# Nanobody mutations against a YceI-like protein

The target is a lipid/polyisoprenoid-binding YceI-like domain-containing protein from Oceanospirillales.

Target sequence: MRFSIRAFIISLAVTFSSLSMADWSLQQPSSIHFLTSKNTHTTEIHHFKKFNASVNASGIAKLTIDLASVDTRIGIRDERMQEHLFETSRFSQASFEAEIPADVFAKVNAGQQTQFELKGKISLHGEQAQAGCQVIISPNKDKTITVTSITPMLIAAEDFKLVAGINKLKEIAGLKSITYTVPLNFSLSFKAD

Starting nanobody, numbered sequentially: QVQLVESGGGSVQAGGSLRLSCAASGVISSIFVMGWFRQAPGKQREFVAAIFVASGRAYYADSVKGRFTITRDNAKNTMYLQMDSLKPEDTAVYYCNAGSLLSGRDGPPYWGQGTQVTVSS

Computed backbone of the complex, before any changes:
Amino acid sequence: MRFSIRAFIISLAVTFSSLSMADWSLQQPSSIHFLTSKNTHTTEIHHFKKFNASVNASGIAKLTIDLASVDTRIGIRDERMQEHLFETSRFSQASFEAEIPADVFAKVNAGQQTQFELKGKISLHGEQAQAGCQVIISPNKDKTITVTSITPMLIAAEDFKLVAGINKLKEIAGLKSITYTVPLNFSLSFKAD
Amino acid sequence: QVQLVESGGGSVQAGGSLRLSCAASGVISSIFVMGWFRQAPGKQREFVAAIFVASGRAYYADSVKGRFTITRDNAKNTMYLQMDSLKPEDTAVYYCNAGSLLSGRDGPPYWGQGTQVTVSS
């Protein structure tokens, strides 16, 4: 007669001190849109349905996008983008990380609408590149903040090894061209935690 | 509750120096940005300098870059503004400011009472 060892529940010790408390948390409505052009003259607007953003106490802003949430309003195109462009089975998320200047926070806390150049690093498709755009931050009466792109963030497919995936989508769809530079715009609503 | 106590204001001739202090007390764990604003008579309040409490990274208005230095003593929970090469246009009431990033429902971020800086030609 052999005894089975009863495994006790393994308690994972969660290190408390390493968790960053977000001071701003994303709320609805918030949107991220990007533009593509096919056959030179046909421009379409697409969006992501699932994303999160936060700013920590050290002024580090982070945005993460679930790439499988891409919505072009054409389901088969969404699936093809996931498989051939983003390769979501290997690379599930895109991210953007930037330092927010302390003067931006001080001005917003003083109730001032503030424009600044947002500069940071995109991680996409296993690659990293610098990117930026002009943004405006608007403090609202209800203790929320709206952050809106004034100029688009420009995403170059070459920076992220995405040209081959774009060419694959072009071939599948029988198109003459698809643009390699993608303008991206956002409007993000935040609340203080 | 956070209380901010400013000191170090006064009168100085152009080209002189002053050092402002802002001591924070109370529930200071909620503060991660501190800064200085100033207001001259008949003008809007303007940003001067700010510092992240945790990293010590500082930011300045263009009009004061290279002349003013903001620092923080974490042990004393005190922020300093070293003002060098002072000009008559630096004459203003200087306000210490601190907060978490957003004003709460109960009002704006924390402010000091202000300290007068006067720079004579």

The structures and binding effects described here, however plausible, are computed and have not been measured.

## S103D

With S103D, the modelled interface deteriorates sharply. The binder's Ser103, in CDR3, only grazes target Asn109 and Lys143, yet the aspartate candidate cannot be placed reliably. A charge here may be costly to desolvate, though such light contacts hardly explain the loss. The starting design remains the parent.

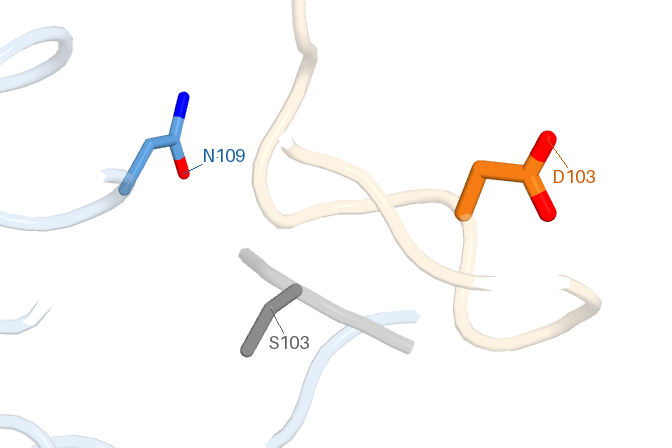
S103D near target Asn109, overlaid on the parent's pose, with the old side chain gray, the new one orange and target residues blue. Throughout, dashed lines are the polar contacts of just the one model drawn; the text counts only contacts that most of the models share.

## F52Y

F52Y comes out ahead in the prediction and becomes the parent. This CDR2 ring keeps its packing against target Ser58, Gly59, Pro101, Ala102 and Phe105, and adds a hydrogen bond to the backbone of target Ile100. The hydroxyl probably supplies a polar anchor without sacrificing aromatic surface. Binder Phe32 also gains contact with target Phe105.

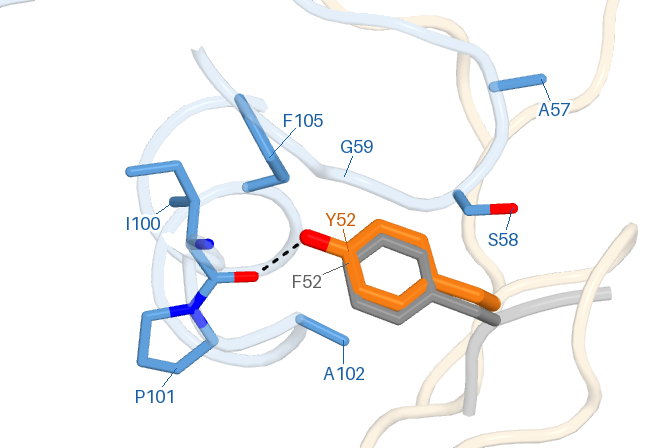
F52Y with target Ser58, Gly59, Ile100, Pro101, Ala102 and Phe105.

## V33K and G104A

Together, V33K and G104A give a far poorer predicted binder and are dropped. In the parent, Val33 of CDR1 brushes target helix residues Ala102, Phe105, Ala106 and Asn109, while Gly104 skims target Lys143. The candidate has no convincing pose. Lysine may suit that largely nonpolar face badly, or alanine may restrict CDR3.

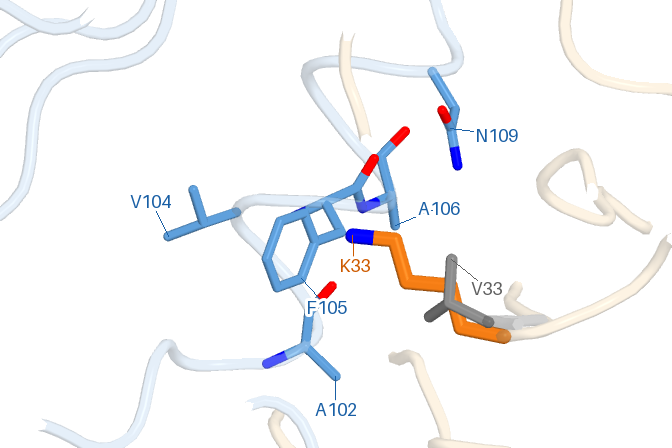
V33K, overlaid on the parent's pose, with target Ala102, Phe105, Ala106 and Asn109.

## A50I and L101V

A50I with L101V is expected to hurt badly, so the parent stays. Binder Ala50 sits against target Ala102, and binder Leu101 against target Asp23, Trp24 and Phe105. No dependable binding mode survives. Isoleucine could crowd a close fit, and the shorter valine could fall short of the aromatic rings, but the effects cannot be separated.

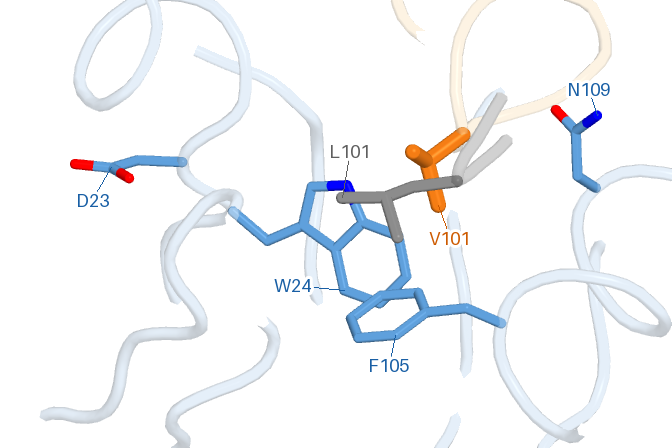
L101V with target Asp23, Trp24, Phe105 and Asn109.

## L101N

On its own, L101N is inferior by the score and is discarded. The asparagine gives up leucine's contacts with target Asp23, Trp24 and Phe105 and rests on Ala192 instead. A short polar amide is presumably a weak substitute for hydrocarbon beside two aromatic rings.

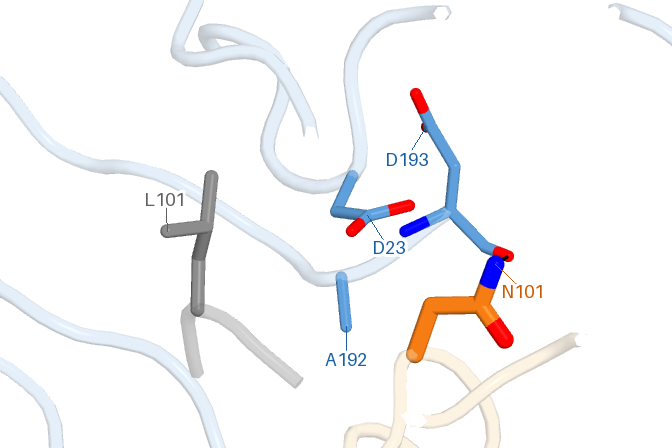
L101N with target Asp23, Ala192 and Asp193, the parent overlaid on the new pose.

## L101M and S103G

The prediction is essentially unchanged by L101M and S103G, and neither is kept. Methionine holds on to target Asp23 and Trp24 and trades Phe105 for Val55, while the glycine makes no lasting contact. Set beside the asparagine result, this suggests that binder position 101 favors a nonpolar side chain with enough reach.

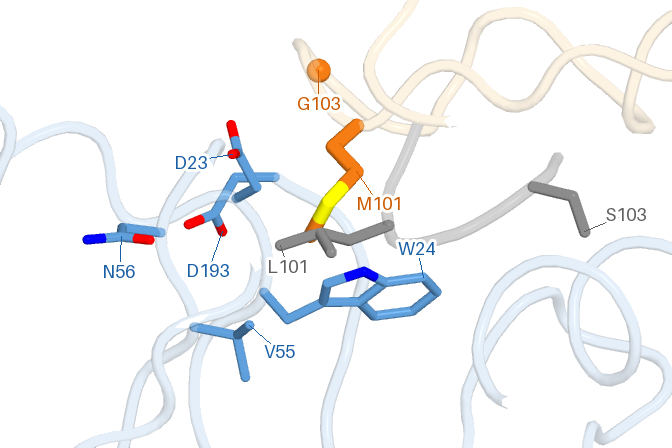
L101M and S103G with target Asp23, Trp24, Val55, Asn56 and Asp193, the parent overlaid on the new pose.

## N97R and G104S

The candidate carrying N97R and G104S falls far behind in the prediction and is set aside. Binder Asn97 lies lightly against target Ala106 and Asn109, and Gly104 against Lys143; after mutation, the docking is uncertain. Arginine may be too large beside the helix. Both replacements of Gly104 so far accompany heavy losses, but neither is tested alone.

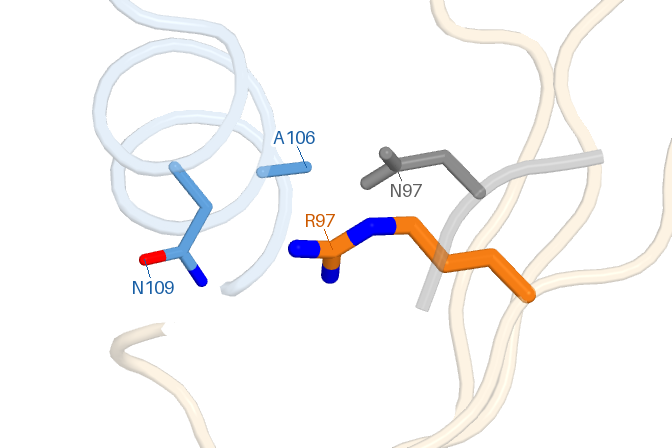
N97R with target Ala106 and Asn109.

## F32Y and Y52R

Combining F32Y with Y52R makes the modelled interface deteriorate severely, and the parent stands. Binder Phe32 rests on target Ala57 and Phe105, and Tyr52 provides broad packing plus its bond to target Ile100. The candidate finds no trustworthy pose. Replacing that ring with a flexible cation is the likelier cause, being much the more drastic change.

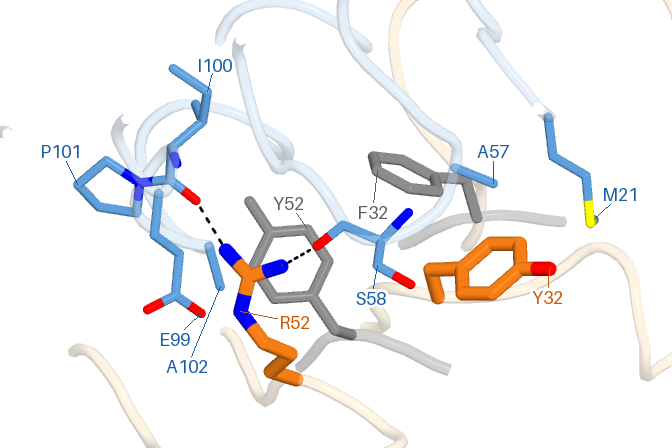
F32Y and Y52R with target Ala57, Ser58, Glu99, Ile100, Pro101 and Ala102.

## P108S and P109S

P108S with P109S is expected to help, and both are carried forward. Binder position 108 has no persistent target contact either way. Binder Ser109 preserves the proline's packing on target Asn109 and adds a hydrogen bond to that residue's backbone. The bond may account for the gain, although removing two prolines could also let CDR3 settle differently.

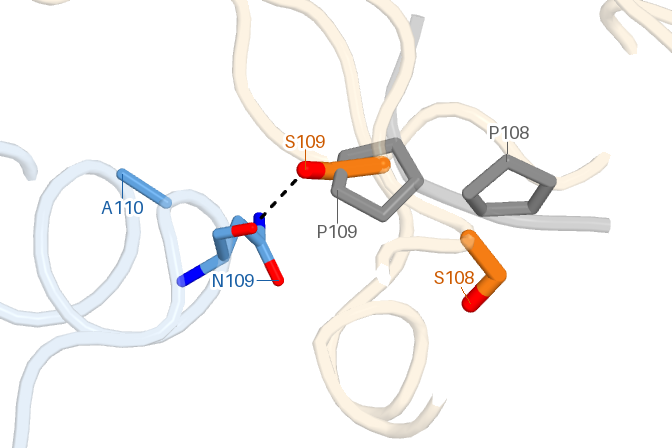
P108S and P109S with target Asn109 and Ala110.

## S55N and Y59G

With S55N and Y59G, the modelled interface improves greatly, giving a new parent. Binder position 55 just reaches target Ser58, as before. Binder Tyr59 had hydrogen-bonded to target Glu99 and packed on Pro101 and Ala102, whereas glycine merely skims Ala102 and Asp103.

Elsewhere, binder Arg57 gains a hydrogen bond to the target's Ile100 backbone, and binder Phe32 and Leu101 reach target Asn56 and Val108, respectively. Binder Tyr52 loses target Pro101, and binder Arg105 loses Lys143. Removing the ring may let CDR2 seat better, but this pair does not isolate that effect.

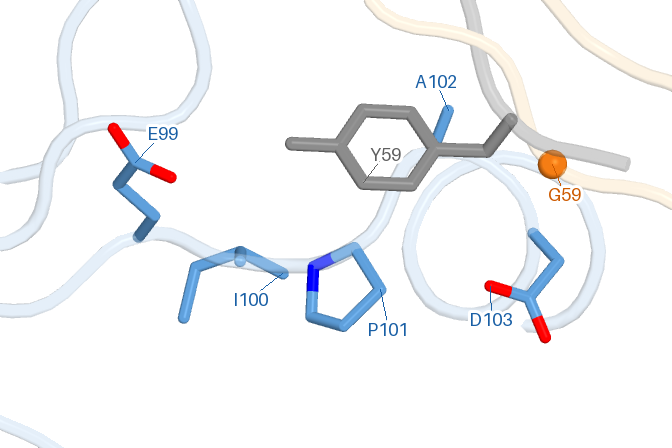
Y59G with target Glu99, Ile100, Pro101, Ala102 and Asp103.

## N97H and L102N

N97H and L102N come out about level with the parent in the prediction and are not retained. Binder His97 hydrogen-bonds to target Asn109 and packs on it and Ala110. However, binder Asn102 abandons leucine's contacts with target Trp24, Ile145, Lys191 and Ala192, only grazing Asp193, and CDR1 loses some packing. Gains and losses may simply cancel.

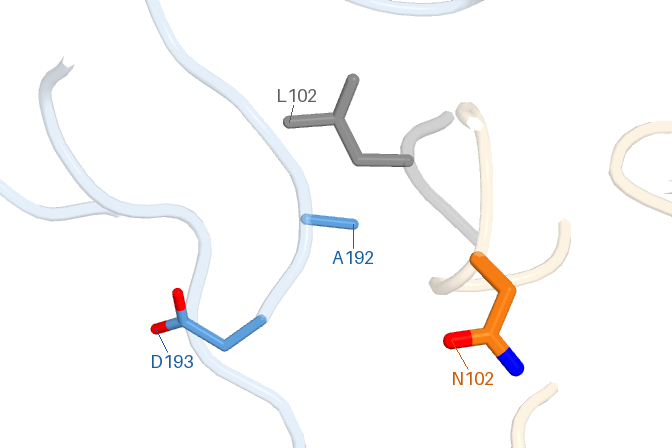
L102N with target Ala192 and Asp193, the parent overlaid on the new pose.

## F32Y and V33L

Pairing F32Y with V33L yields a better predicted binder, which takes over as parent. Binder Tyr32 keeps target Ala57 and Phe105, exchanges Ala22 and Asn56 for Trp24, and hydrogen-bonds to Asn109. Binder Leu33 extends valine's packing on target Phe105 and Ala106 to Ala102.

Fuller coverage of the helix seems to outweigh binder Leu101 losing target Phe105, Val108 and Asn109. Tyr32 is evidently acceptable here, which strengthens the suspicion against Y52R in the earlier pair.

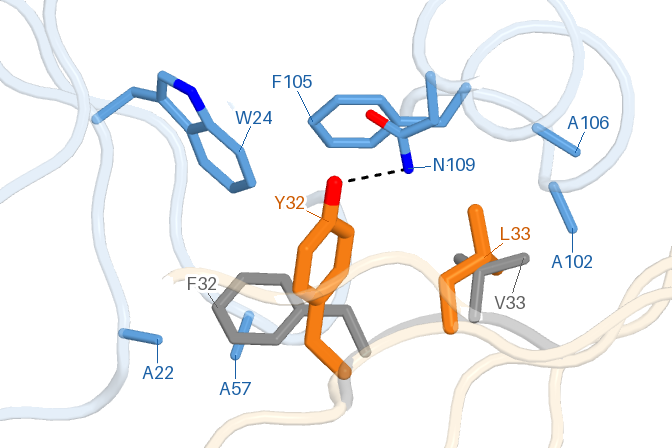
F32Y and V33L with target Trp24, Ala57, Ala102, Phe105, Ala106 and Asn109.

## G59Y and G107A

The G59Y and G107A candidate is far inferior by the score, leaving the parent in place. The restored binder Tyr59 bonds to target Glu99 and packs on Pro101, Ala102 and Asp103, but binder Arg57 loses its hydrogen bonds to the backbone of target Ser58 and Ile100. Binder Ala107, like the glycine, scarcely meets target Lys143.

The pattern mirrors the earlier removal of Tyr59, suggesting that this ring obstructs a more valuable arrangement of Arg57, though Ala107 may contribute.

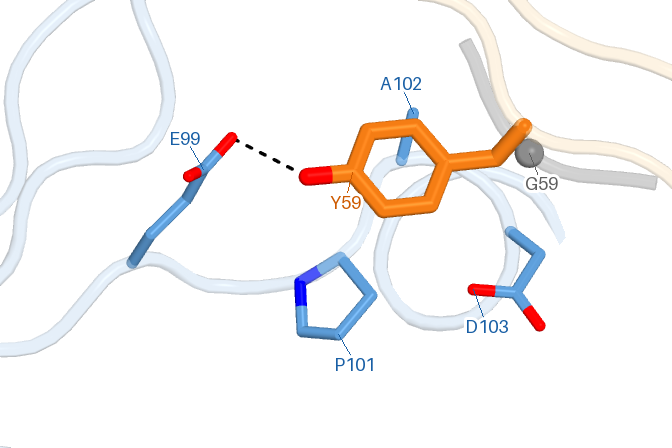
G59Y with target Glu99, Pro101, Ala102 and Asp103.

## R57H and G107M

Introducing R57H and G107M makes no appreciable predicted difference, so the parent is kept. Binder His57 hydrogen-bonds to target Glu99 but lacks arginine's bonds to the Ser58 and Ile100 backbone. Binder Met107 packs on target Trp24, Lys143 and Ile145, and its backbone hydrogen-bonds to Lys143. The added CDR3 contacts plausibly offset weaker CDR2 anchoring.

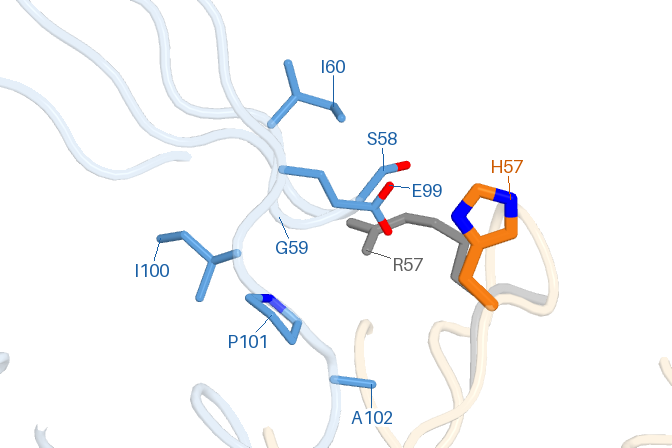
R57H with target Ser58, Gly59, Ile60, Glu99, Ile100, Pro101 and Ala102.

## L33F and L102F

L33F and L102F leave the candidate behind in the prediction and are not adopted. Binder Phe33 keeps target Phe105 and Ala106 but swaps Ala102 for Asn109, and binder Tyr32 loses its hydrogen bond to that asparagine. Binder Phe102 packs on target Pro139, Lys143 and Ile145, where leucine only brushed Lys143. The extra bulk may disturb CDR1 more than the added packing repays.

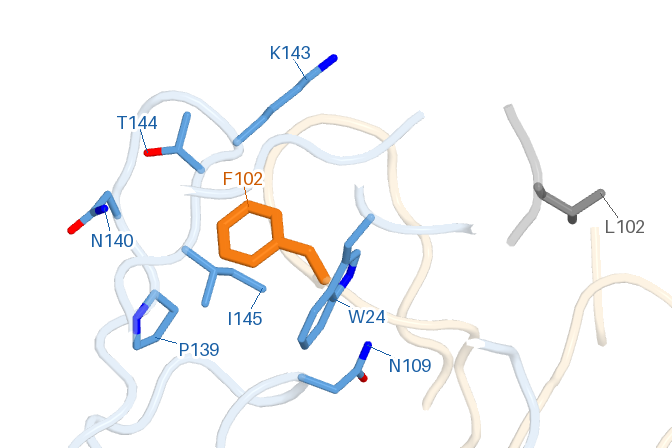
L102F with target Trp24, Asn109, Pro139, Lys143 and Ile145, the parent overlaid on the new pose.

## What this target wants from a binder

The best design carries F32Y, V33L, F52Y, S55N, Y59G, P108S and P109S. It has a confidently modelled interface and is a far better predicted binder than the start.

Final sequence: QVQLVESGGGSVQAGGSLRLSCAASGVISSIYLMGWFRQAPGKQREFVAAIYVANGRAGYADSVKGRFTITRDNAKNTMYLQMDSLKPEDTAVYYCNAGSLLSGRDGSSYWGQGTQVTVSS

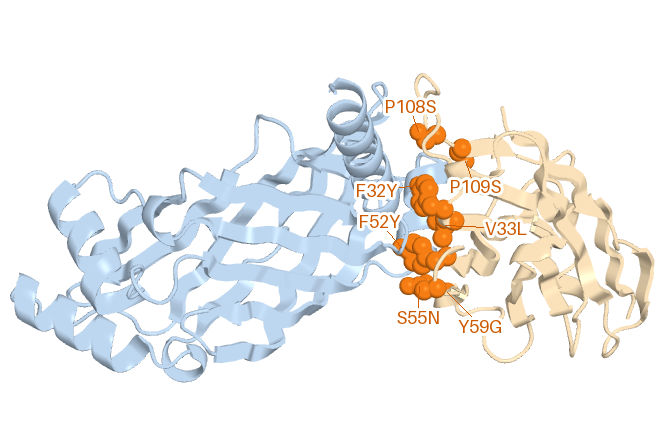
The final complex, with the target pale blue, the binder pale orange and the mutated side chains as orange spheres.

The predictions favor nonpolar coverage of the target helix around Ala102, Phe105 and Ala106. Binder Leu33 and the small Ala50 lie against it, and framework Phe37, Phe47 and Trp111 extend the contact to target Lys107 and Ala110. Tyrosines at binder positions 32 and 52 combine packing with hydrogen bonds to target Asn109 and the Ile100 backbone, respectively.

In CDR2, the favored arrangement has Arg57 reaching the target backbone at Ser58 and Ile100, with glycine at binder position 59 apparently leaving it room. In CDR3, it has leucine or a similar nonpolar residue at 101 against target Trp24, and serine at 109 against target Asn109.

The predictions argue against aspartate at binder position 103 and asparagine at 101. Less certainly, because these mutations come in pairs, they disfavor positive charge at 33, 52 or 97, aromatic bulk at 33 or 59, a larger residue at 50, and replacing Gly104. Additional contacts are a poor guide when they come at the expense of existing hydrogen bonds.